# Fitting a nanobody to a cyclic nucleotide-binding domain

How does a protein grip a surface made largely of loops, where greasy side chains lie among exposed backbone groups and a few charges? It has to cover the hydrocarbon without stranding polar atoms that would otherwise bond with water. That is the problem posed by this site on a cyclic nucleotide-binding domain-containing protein from Alphaproteobacteria.

Target sequence: MKLPLPVDQFIRHQPRLVISQGLPVISAGIATDQAYYLMSGKAKDISASRVKKAFDAGDMISFVAFLALDSYATDVIAKTRCEVLAIPRHVIEDQWGSEDIASWVFACSMASDVVKKQNPTMVDYVK

Starting binder, a 121-residue nanobody: QVQLQESGGGLVQPGGSLRLSCAASGRISSNYVMSWFRQAPGKEREFVATAYWKSGNTFYADSVQGRFTVSRDNAKNTVYLQMNSLKPEDTAVYYCAIHNIFLPTEEDYYWGQGTQVTVSS

The structures and the direction of every shift in binding come from computation, and no measurement has confirmed them. Numbering is sequential along each chain and follows no antibody scheme.

At the start, the binder's CDR2 loop covers the target's Ile46 and Ile77 and hydrogen bonds to Asp75. CDR3 reaches the target's Leu23, Ser27 and Ile30, while CDR1 and the framework meet the stretch from Gln21 to Pro24. Each variant changes the binder and is compared with the working design, the best one so far.

## The CDR2 and CDR3 contacts

What happens on changing asparagine 57 to arginine and histidine 99 to tryptophan? Asn57 rests on the target's Ile46 and hydrogen bonds to Asp75, while His99 grazes its Pro24.

Prediction: The pair is strongly disfavored by the calculation, which finds no reliable pose. Arginine might seem a natural partner for aspartate, but both replacements are larger and may not fit.

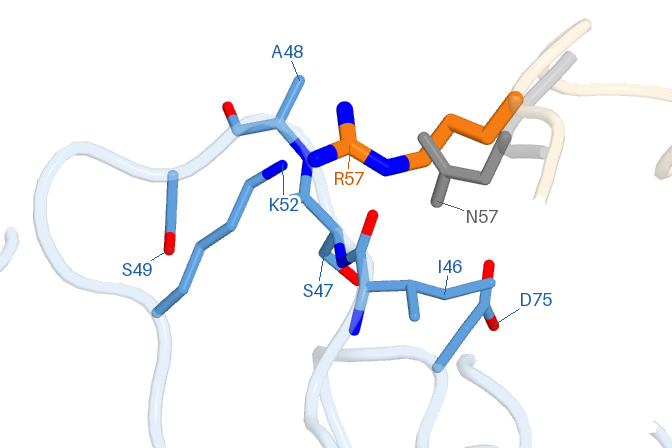
Asparagine 57 to arginine near the target's Ile46 and Asp75, with the variant laid onto the earlier pose, the old side chain gray, the new one orange and target residues blue. Throughout, dashed lines are the polar contacts of just the one model drawn; the text follows the consensus of the predictions, so the two can differ.

How about tyrosine 52 to histidine, phenylalanine 59 to tryptophan and isoleucine 101 to tyrosine? On the target, Tyr52 spans Pro24, Ser27, Ile46, Asp75 and Ile77, with a hydrogen bond to Ser27. Phe59 covers Ile46, Ile77 and Lys79, and Ile101 meets Ser27 and Ile30.

Prediction: Computed binding goes down sharply, and no dependable complex emerges. Three packing residues change shape at once, so none can be singled out.

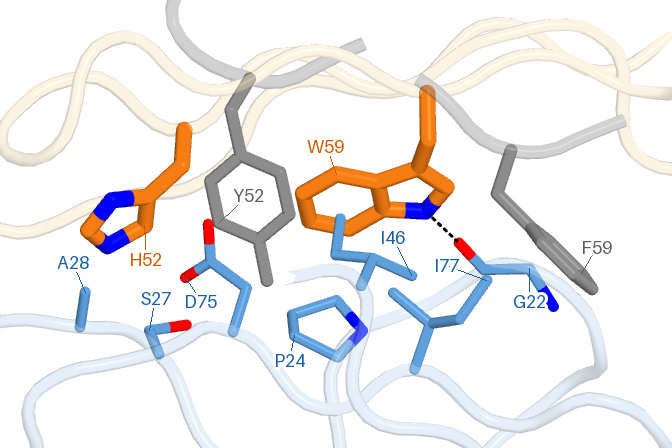
Phenylalanine 59 to tryptophan and tyrosine 52 to histidine, beside the target's Pro24, Ile46, Asp75 and Ile77.

What follows from phenylalanine 102 to isoleucine and tyrosine 109 to lysine? The old rings lie against the target's Ile30 and Leu23, respectively.

Prediction: The exchange is predicted to be harmless but brings no gain, so the starting design stays. Both new side chains only brush the target, and Tyr52 loses its hydrogen bond to the target's Ser27. The binder's His99 now leans on Leu23, perhaps compensating.

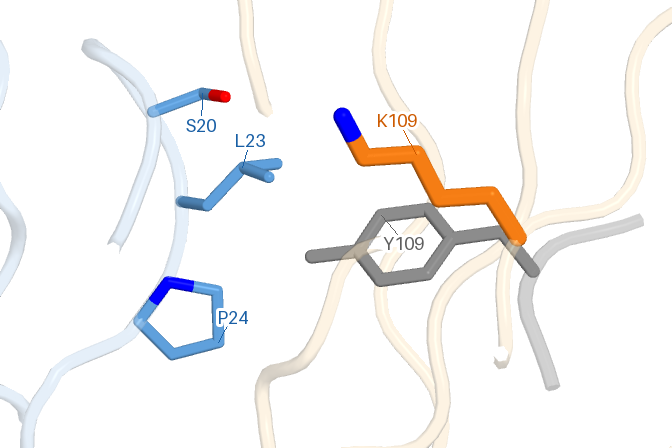
Tyrosine 109 to lysine, with the target's Ser20, Leu23 and Pro24.

Where do threonine 50 to serine and asparagine 57 to histidine lead? Thr50 hydrogen bonds to the backbone of the target's Gly22, and Asn57 to its Asp75.

Prediction: Together they are predicted to destabilize the complex severely, leaving its geometry uncertain. Serine keeps a hydroxyl, which casts some suspicion on the bulkier histidine, though the lost methyl group could also matter.

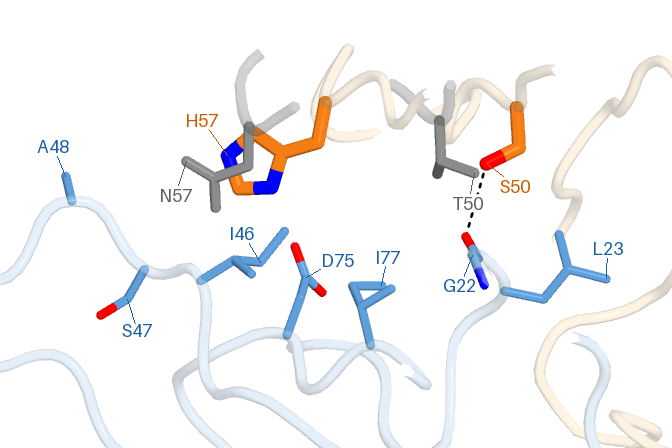
Asparagine 57 to histidine and threonine 50 to serine, near the target's Gly22, Ile46 and Asp75.

## Around the target's Asp75, Ile77 and Leu23

What comes of serine 55 to threonine and asparagine 100 to aspartate? Ser55 hydrogen bonds to the target's Asp75, and Asn100 has no lasting contact.

Prediction: Predicted affinity rises, and this becomes the working design. Thr55 keeps the hydrogen bond and also packs against Asp75, while Asp100 still has no steady partner. The binder's Thr50 gains contact with the target's Ile77 as Tyr52 lets go of Ser27 and Ile77. Threonine's methyl may improve the fit, but the new charge could contribute too.

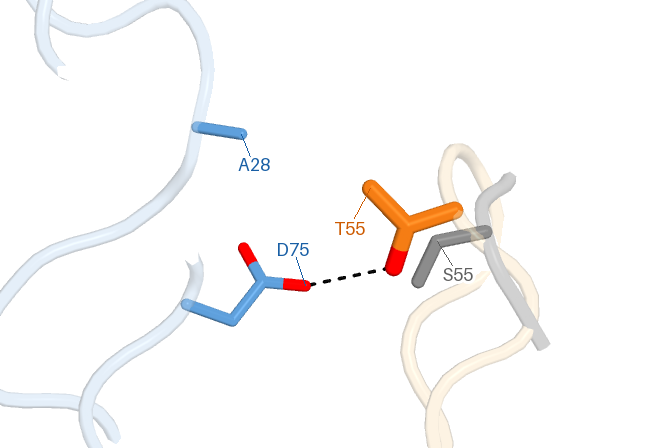
Serine 55 to threonine, with the target's Ala28 and Asp75.

How does the binder take valine 33 to leucine, serine 35 to alanine and phenylalanine 59 to glutamine? Val33 sits on the target's Pro24, Ser35 skims Leu23, and Phe59 now covers Gly22, Ile46, Ile77 and Lys79.

Prediction: The set is predicted to be very harmful, with no trustworthy pose. A polar amide is probably a poor cover for two isoleucines, although the other changes may share the blame.

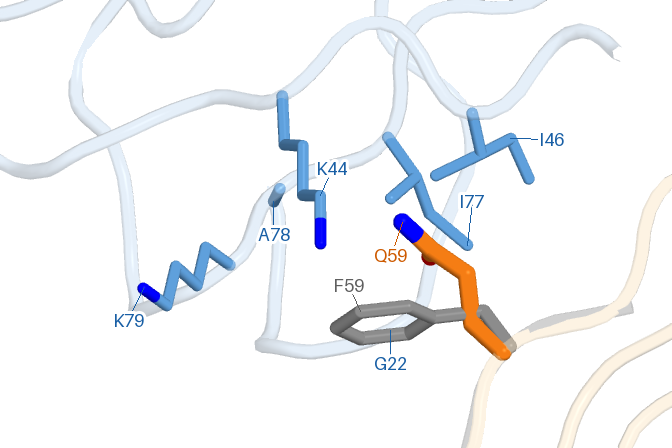
Phenylalanine 59 to glutamine, laid onto the earlier pose near the target's Gly22, Ile46, Ile77 and Lys79.

And threonine 58 to methionine with phenylalanine 59 to leucine? Thr58 only grazes the target's Ile46, next to the patch under Phe59.

Prediction: Predicted affinity falls steeply, and the binder cannot be placed with confidence. Leucine is hydrophobic too, so the patch may need a flat ring of the right size, unless Met58 is responsible.

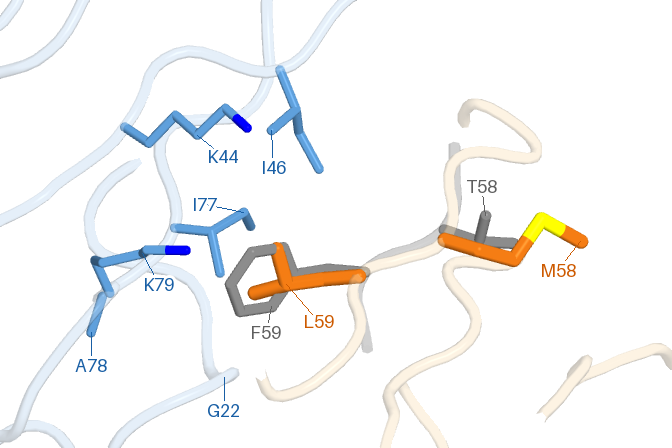
Phenylalanine 59 to leucine and threonine 58 to methionine, beside the target's Ile46, Ile77 and Lys79.

What is the effect of serine 35 to threonine and tyrosine 109 to alanine? Both old residues meet the target's Leu23, the serine only faintly.

Prediction: Computed binding holds about level, and the working design stays. Thr35 brushes the target's Gly22 and Leu23, while Ala109 makes no steady contact. Asn57 gains a hydrogen bond to the backbone of the target's Ala48, and Phe59 leaves Gly22. The ring at 109 again appears dispensable.

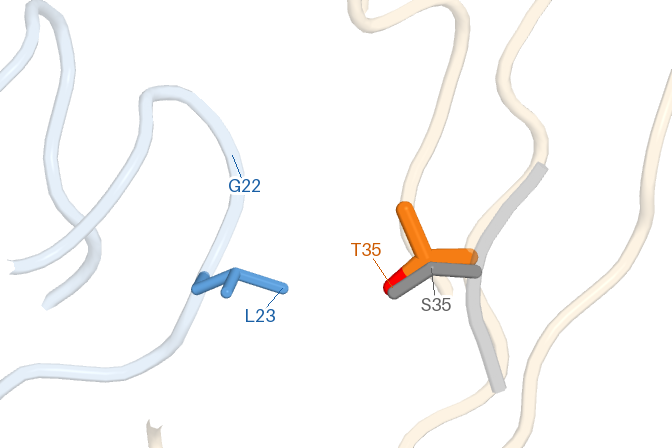
Serine 35 to threonine, with the target's Gly22 and Leu23.

What about valine 33 to isoleucine and tyrosine 52 to arginine? Both old residues press on the target's Pro24, and Tyr52 also reaches Ile46 and Asp75.

Prediction: The calculation heavily disfavors this variant and settles on no convincing pose. Despite the nearby aspartate, a charge may sit badly among such nonpolar neighbors, or the larger Ile33 may crowd the proline.

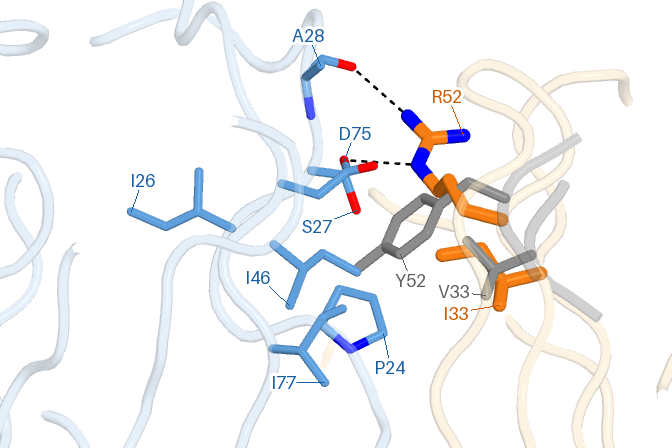
Tyrosine 52 to arginine and valine 33 to isoleucine, near the target's Pro24, Ile46 and Asp75.

How do tyrosine 52 to methionine and tyrosine 109 to glycine fare? The first ring lies on the target's Pro24, Ile46 and Asp75, the second on Leu23.

Prediction: This pair is predicted to stabilize the complex, and both changes enter the working design. Met52 packs against the target's Pro24, Asp75 and Ile77, possibly because a flexible, nonpolar chain follows that surface well. Gly109 has no steady contact. On the target's Leu23, the binder's His99 moves in as Phe37 withdraws, and Thr50 loses its contact with Ile77.

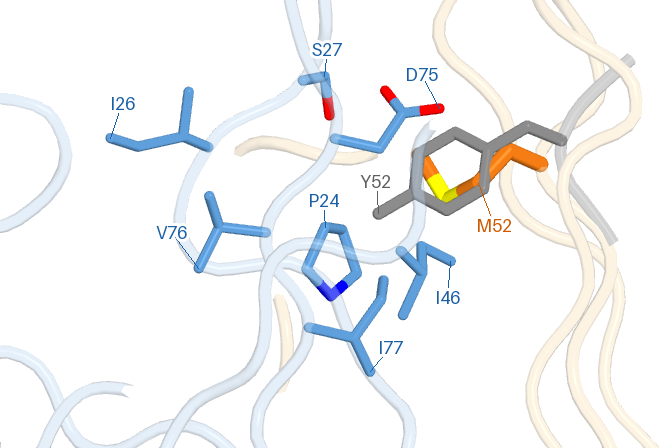
Tyrosine 52 to methionine, with the target's Pro24, Ile46, Asp75 and Ile77.

What results from lysine 54 to arginine, phenylalanine 59 to arginine and isoleucine 101 to valine? Lys54 skims the target's Ala28 and Gly29, Phe59 covers the Ile46 and Ile77 patch, and Ile101 touches Pro24, Ser27 and Ile30.

Prediction: Computed binding goes down a long way. Arg59 retains only a faint touch on the target's Ile77, Val101 loses Pro24, and Arg54 stays marginal. New contacts with the target's Leu17 and Ser20 do not make up for this. Uncovering the isoleucines is the likeliest cause, since every variant lacking Phe59 has fared badly.

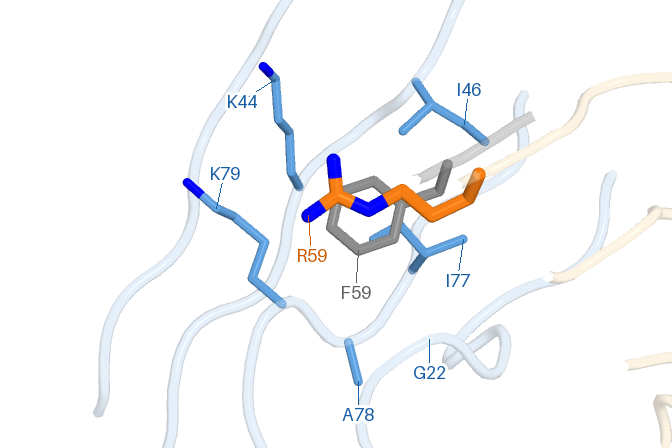
Phenylalanine 59 to arginine, beside the target's Gly22, Ile46, Ile77 and Lys79.

## Along the target's Val18 to Gly29

What happens with asparagine 57 to serine and proline 104 to threonine? Asn57 currently touches the target's Ile46 and hydrogen bonds to Ser47 and Asp75. Pro104 rests on the target's Ile19 and Leu23 and shares a backbone hydrogen bond with Ser20.

Prediction: Predicted affinity hardly moves, and neither change is kept. Ser57 stays on Ile46 but loses both hydrogen bonds. Thr104 keeps the Ile19 and Ser20 contacts, trades Leu23 for Pro24 and bonds to the backbone of the target's Val18. Gains may offset losses, and position 57 seems to accept shrinking more readily than growth.

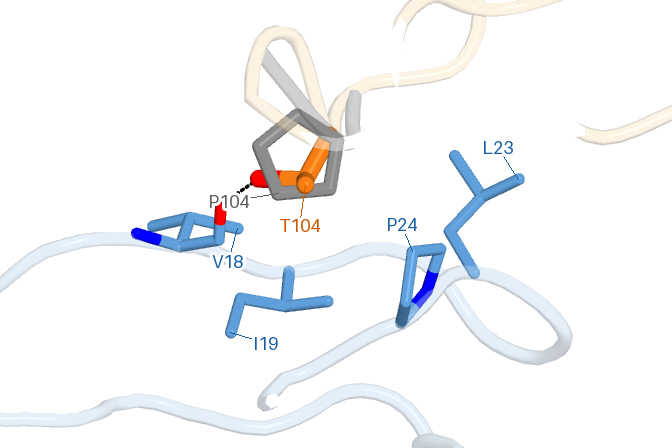
Proline 104 to threonine, with the target's Val18, Ile19, Leu23 and Pro24.

How about threonine 55 to serine and proline 104 to valine? Thr55 both bonds to and packs against the target's Asp75, and Pro104 meets Ile19, Ser20 and Leu23.

Prediction: The calculation is indifferent, so the working design stands. Ser55 keeps only the hydrogen bond. Val104 covers the target's Ile19, Leu23 and Pro24 but lacks the backbone bond to Ser20. This cautions against crediting the earlier gain to threonine's methyl alone.

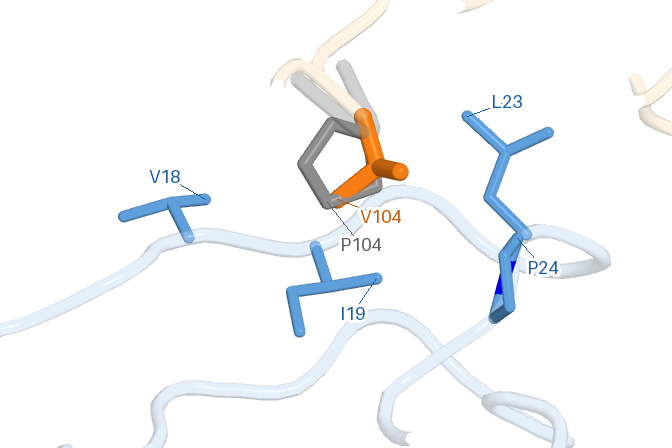
Proline 104 to valine, near the target's Ile19, Leu23 and Pro24.

Where do lysine 54 to tyrosine and proline 104 to asparagine lead? Lys54 lightly touches the target's Ala28 and Gly29, and Pro104 lies along Ile19, Ser20 and Leu23.

Prediction: They are predicted to be harmless, without earning a place. Tyr54 just reaches Ala28. Asn104 packs on the target's Ile19 and Pro24, keeps the Ser20 bond and adds one to the backbone of Pro24. A site mixing hydrocarbon and open backbone apparently suits several kinds of side chain.

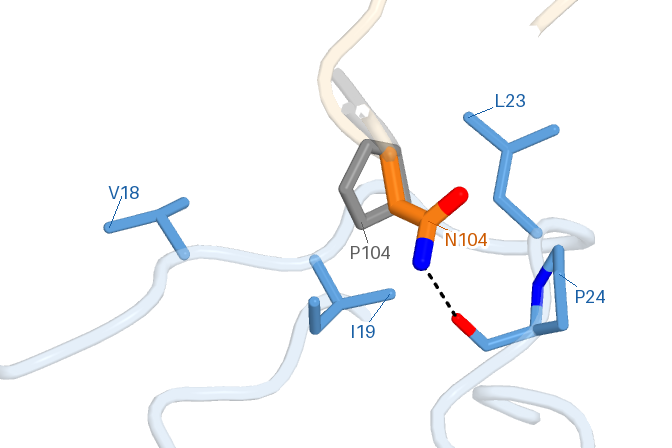
Proline 104 to asparagine, beside the target's Val18, Ile19, Leu23 and Pro24.

What of lysine 54 to arginine and histidine 99 to lysine? Lys54 is at the fringe by the target's Ala28 and Gly29, while His99 leans on Leu23.

Prediction: Computed binding is essentially unchanged, and the variant is set aside. Arg54 hydrogen bonds to the backbone of the target's Ala28 and Met52 reaches Ser27, but Lys99 has no steady contact. The effects may cancel, or each may be small.

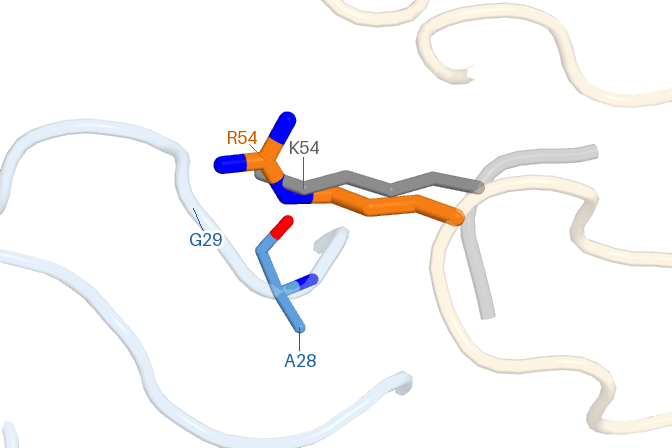
Lysine 54 to arginine, with the target's Ala28 and Gly29.

## Leu17, Ile30 and the surface around Pro24

What follows from phenylalanine 102 to tyrosine, threonine 105 to serine and glycine 109 to leucine? Phe102 lies on the target's Ile30, Thr105 brushes Val18, Ser20 and Leu23, and Gly109 has no steady partner.

Prediction: The trio is favored by the calculation and becomes the working design. Tyr102 keeps Ile30 and hydrogen bonds to the backbone of the target's Ala31. Ser105 meets the target's Leu17 and bonds to the backbone of Val18, while Leu109 covers Leu23. The binder's Phe37 gains Ser20 and Leu23 and His99 gains Pro24, though Phe59 releases Lys79. Backbone bonds and added packing plausibly both help, but their shares are unknown.

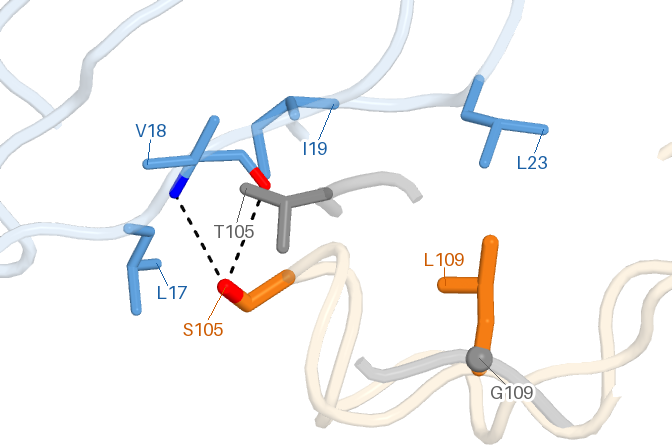
Threonine 105 to serine and glycine 109 to leucine, with the old binder laid onto the new pose near the target's Leu17, Val18 and Leu23.

And methionine 52 to tyrosine with serine 105 to threonine? Met52 touches the target's Pro24, Asp75 and Ile77, and Ser105 holds Leu17 and the Val18 backbone.

Prediction: These reversions are predicted to be harmful, so Met52 and Ser105 stay. Tyr52 trades the target's Ile77 for Ile46. Thr105 shifts to the target's Leu23 and the Pro24 backbone, and Tyr102 loses its bond to Ala31. The extra methyl may push CDR3 out of place, although the tyrosine could also account for the decline.

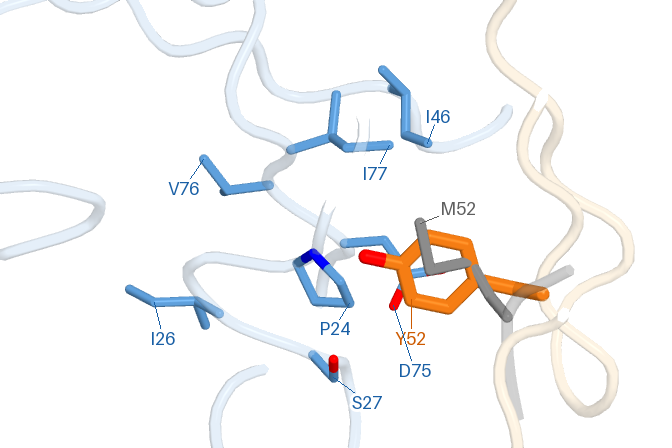
Methionine 52 to tyrosine, with the target's Pro24, Ile46, Asp75 and Ile77.

## The assembled interface

The best design overall carries Met52, Thr55, Asp100, Tyr102, Ser105 and Leu109. Its predicted affinity is far above that of the start, and its interface is modelled with confidence.

Final sequence: QVQLQESGGGLVQPGGSLRLSCAASGRISSNYVMSWFRQAPGKEREFVATAMWKTGNTFYADSVQGRFTVSRDNAKNTVYLQMNSLKPEDTAVYYCAIHDIYLPSEEDLYWGQGTQVTVSS

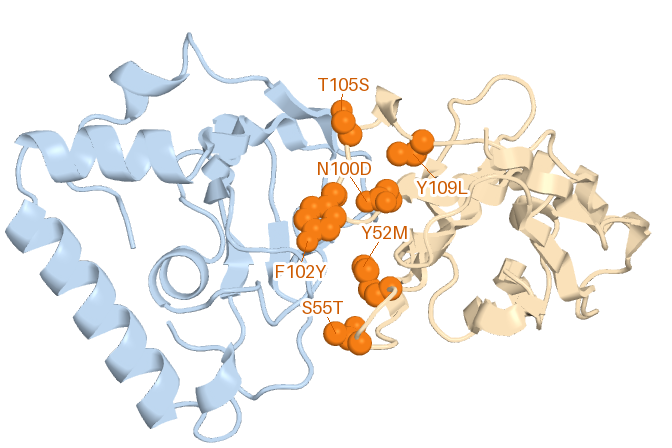
The whole final complex, with the target pale blue, the binder pale orange and the side chains that differ from the start as orange spheres.

## What this target wants

The predictions favor nonpolar cover for the target's Pro24, Ile46 and Ile77, supplied by a compact Val33, a flexible Met52 and the ring of Phe59. Beside this patch, they favor modest, uncharged hydrogen-bond donors: Thr50 for the Gly22 backbone, and Thr55 and Asn57 for Asp75.

In CDR3, they favor Ile101 and Tyr102 against the target's Ile30, with the hydroxyls of Tyr102 and Ser105 placed to reach backbone at Ala31 and Val18. The binder's Glu106, never varied, bonds to the target's Val18 and Ser20 and forms a salt bridge with Arg81. Framework Phe37 and Phe47 cover the target's Ser20 to Leu23 stretch. Binder positions 54, 104 and 109 appear tolerant, though leucine at 109 adds cover for Leu23.

The predictions argue against replacing Phe59, enlarging position 33 or 57, or putting arginine or histidine at 52, even with Asp75 close by. Each of those changes came with others, so these warnings are inferences from a pattern.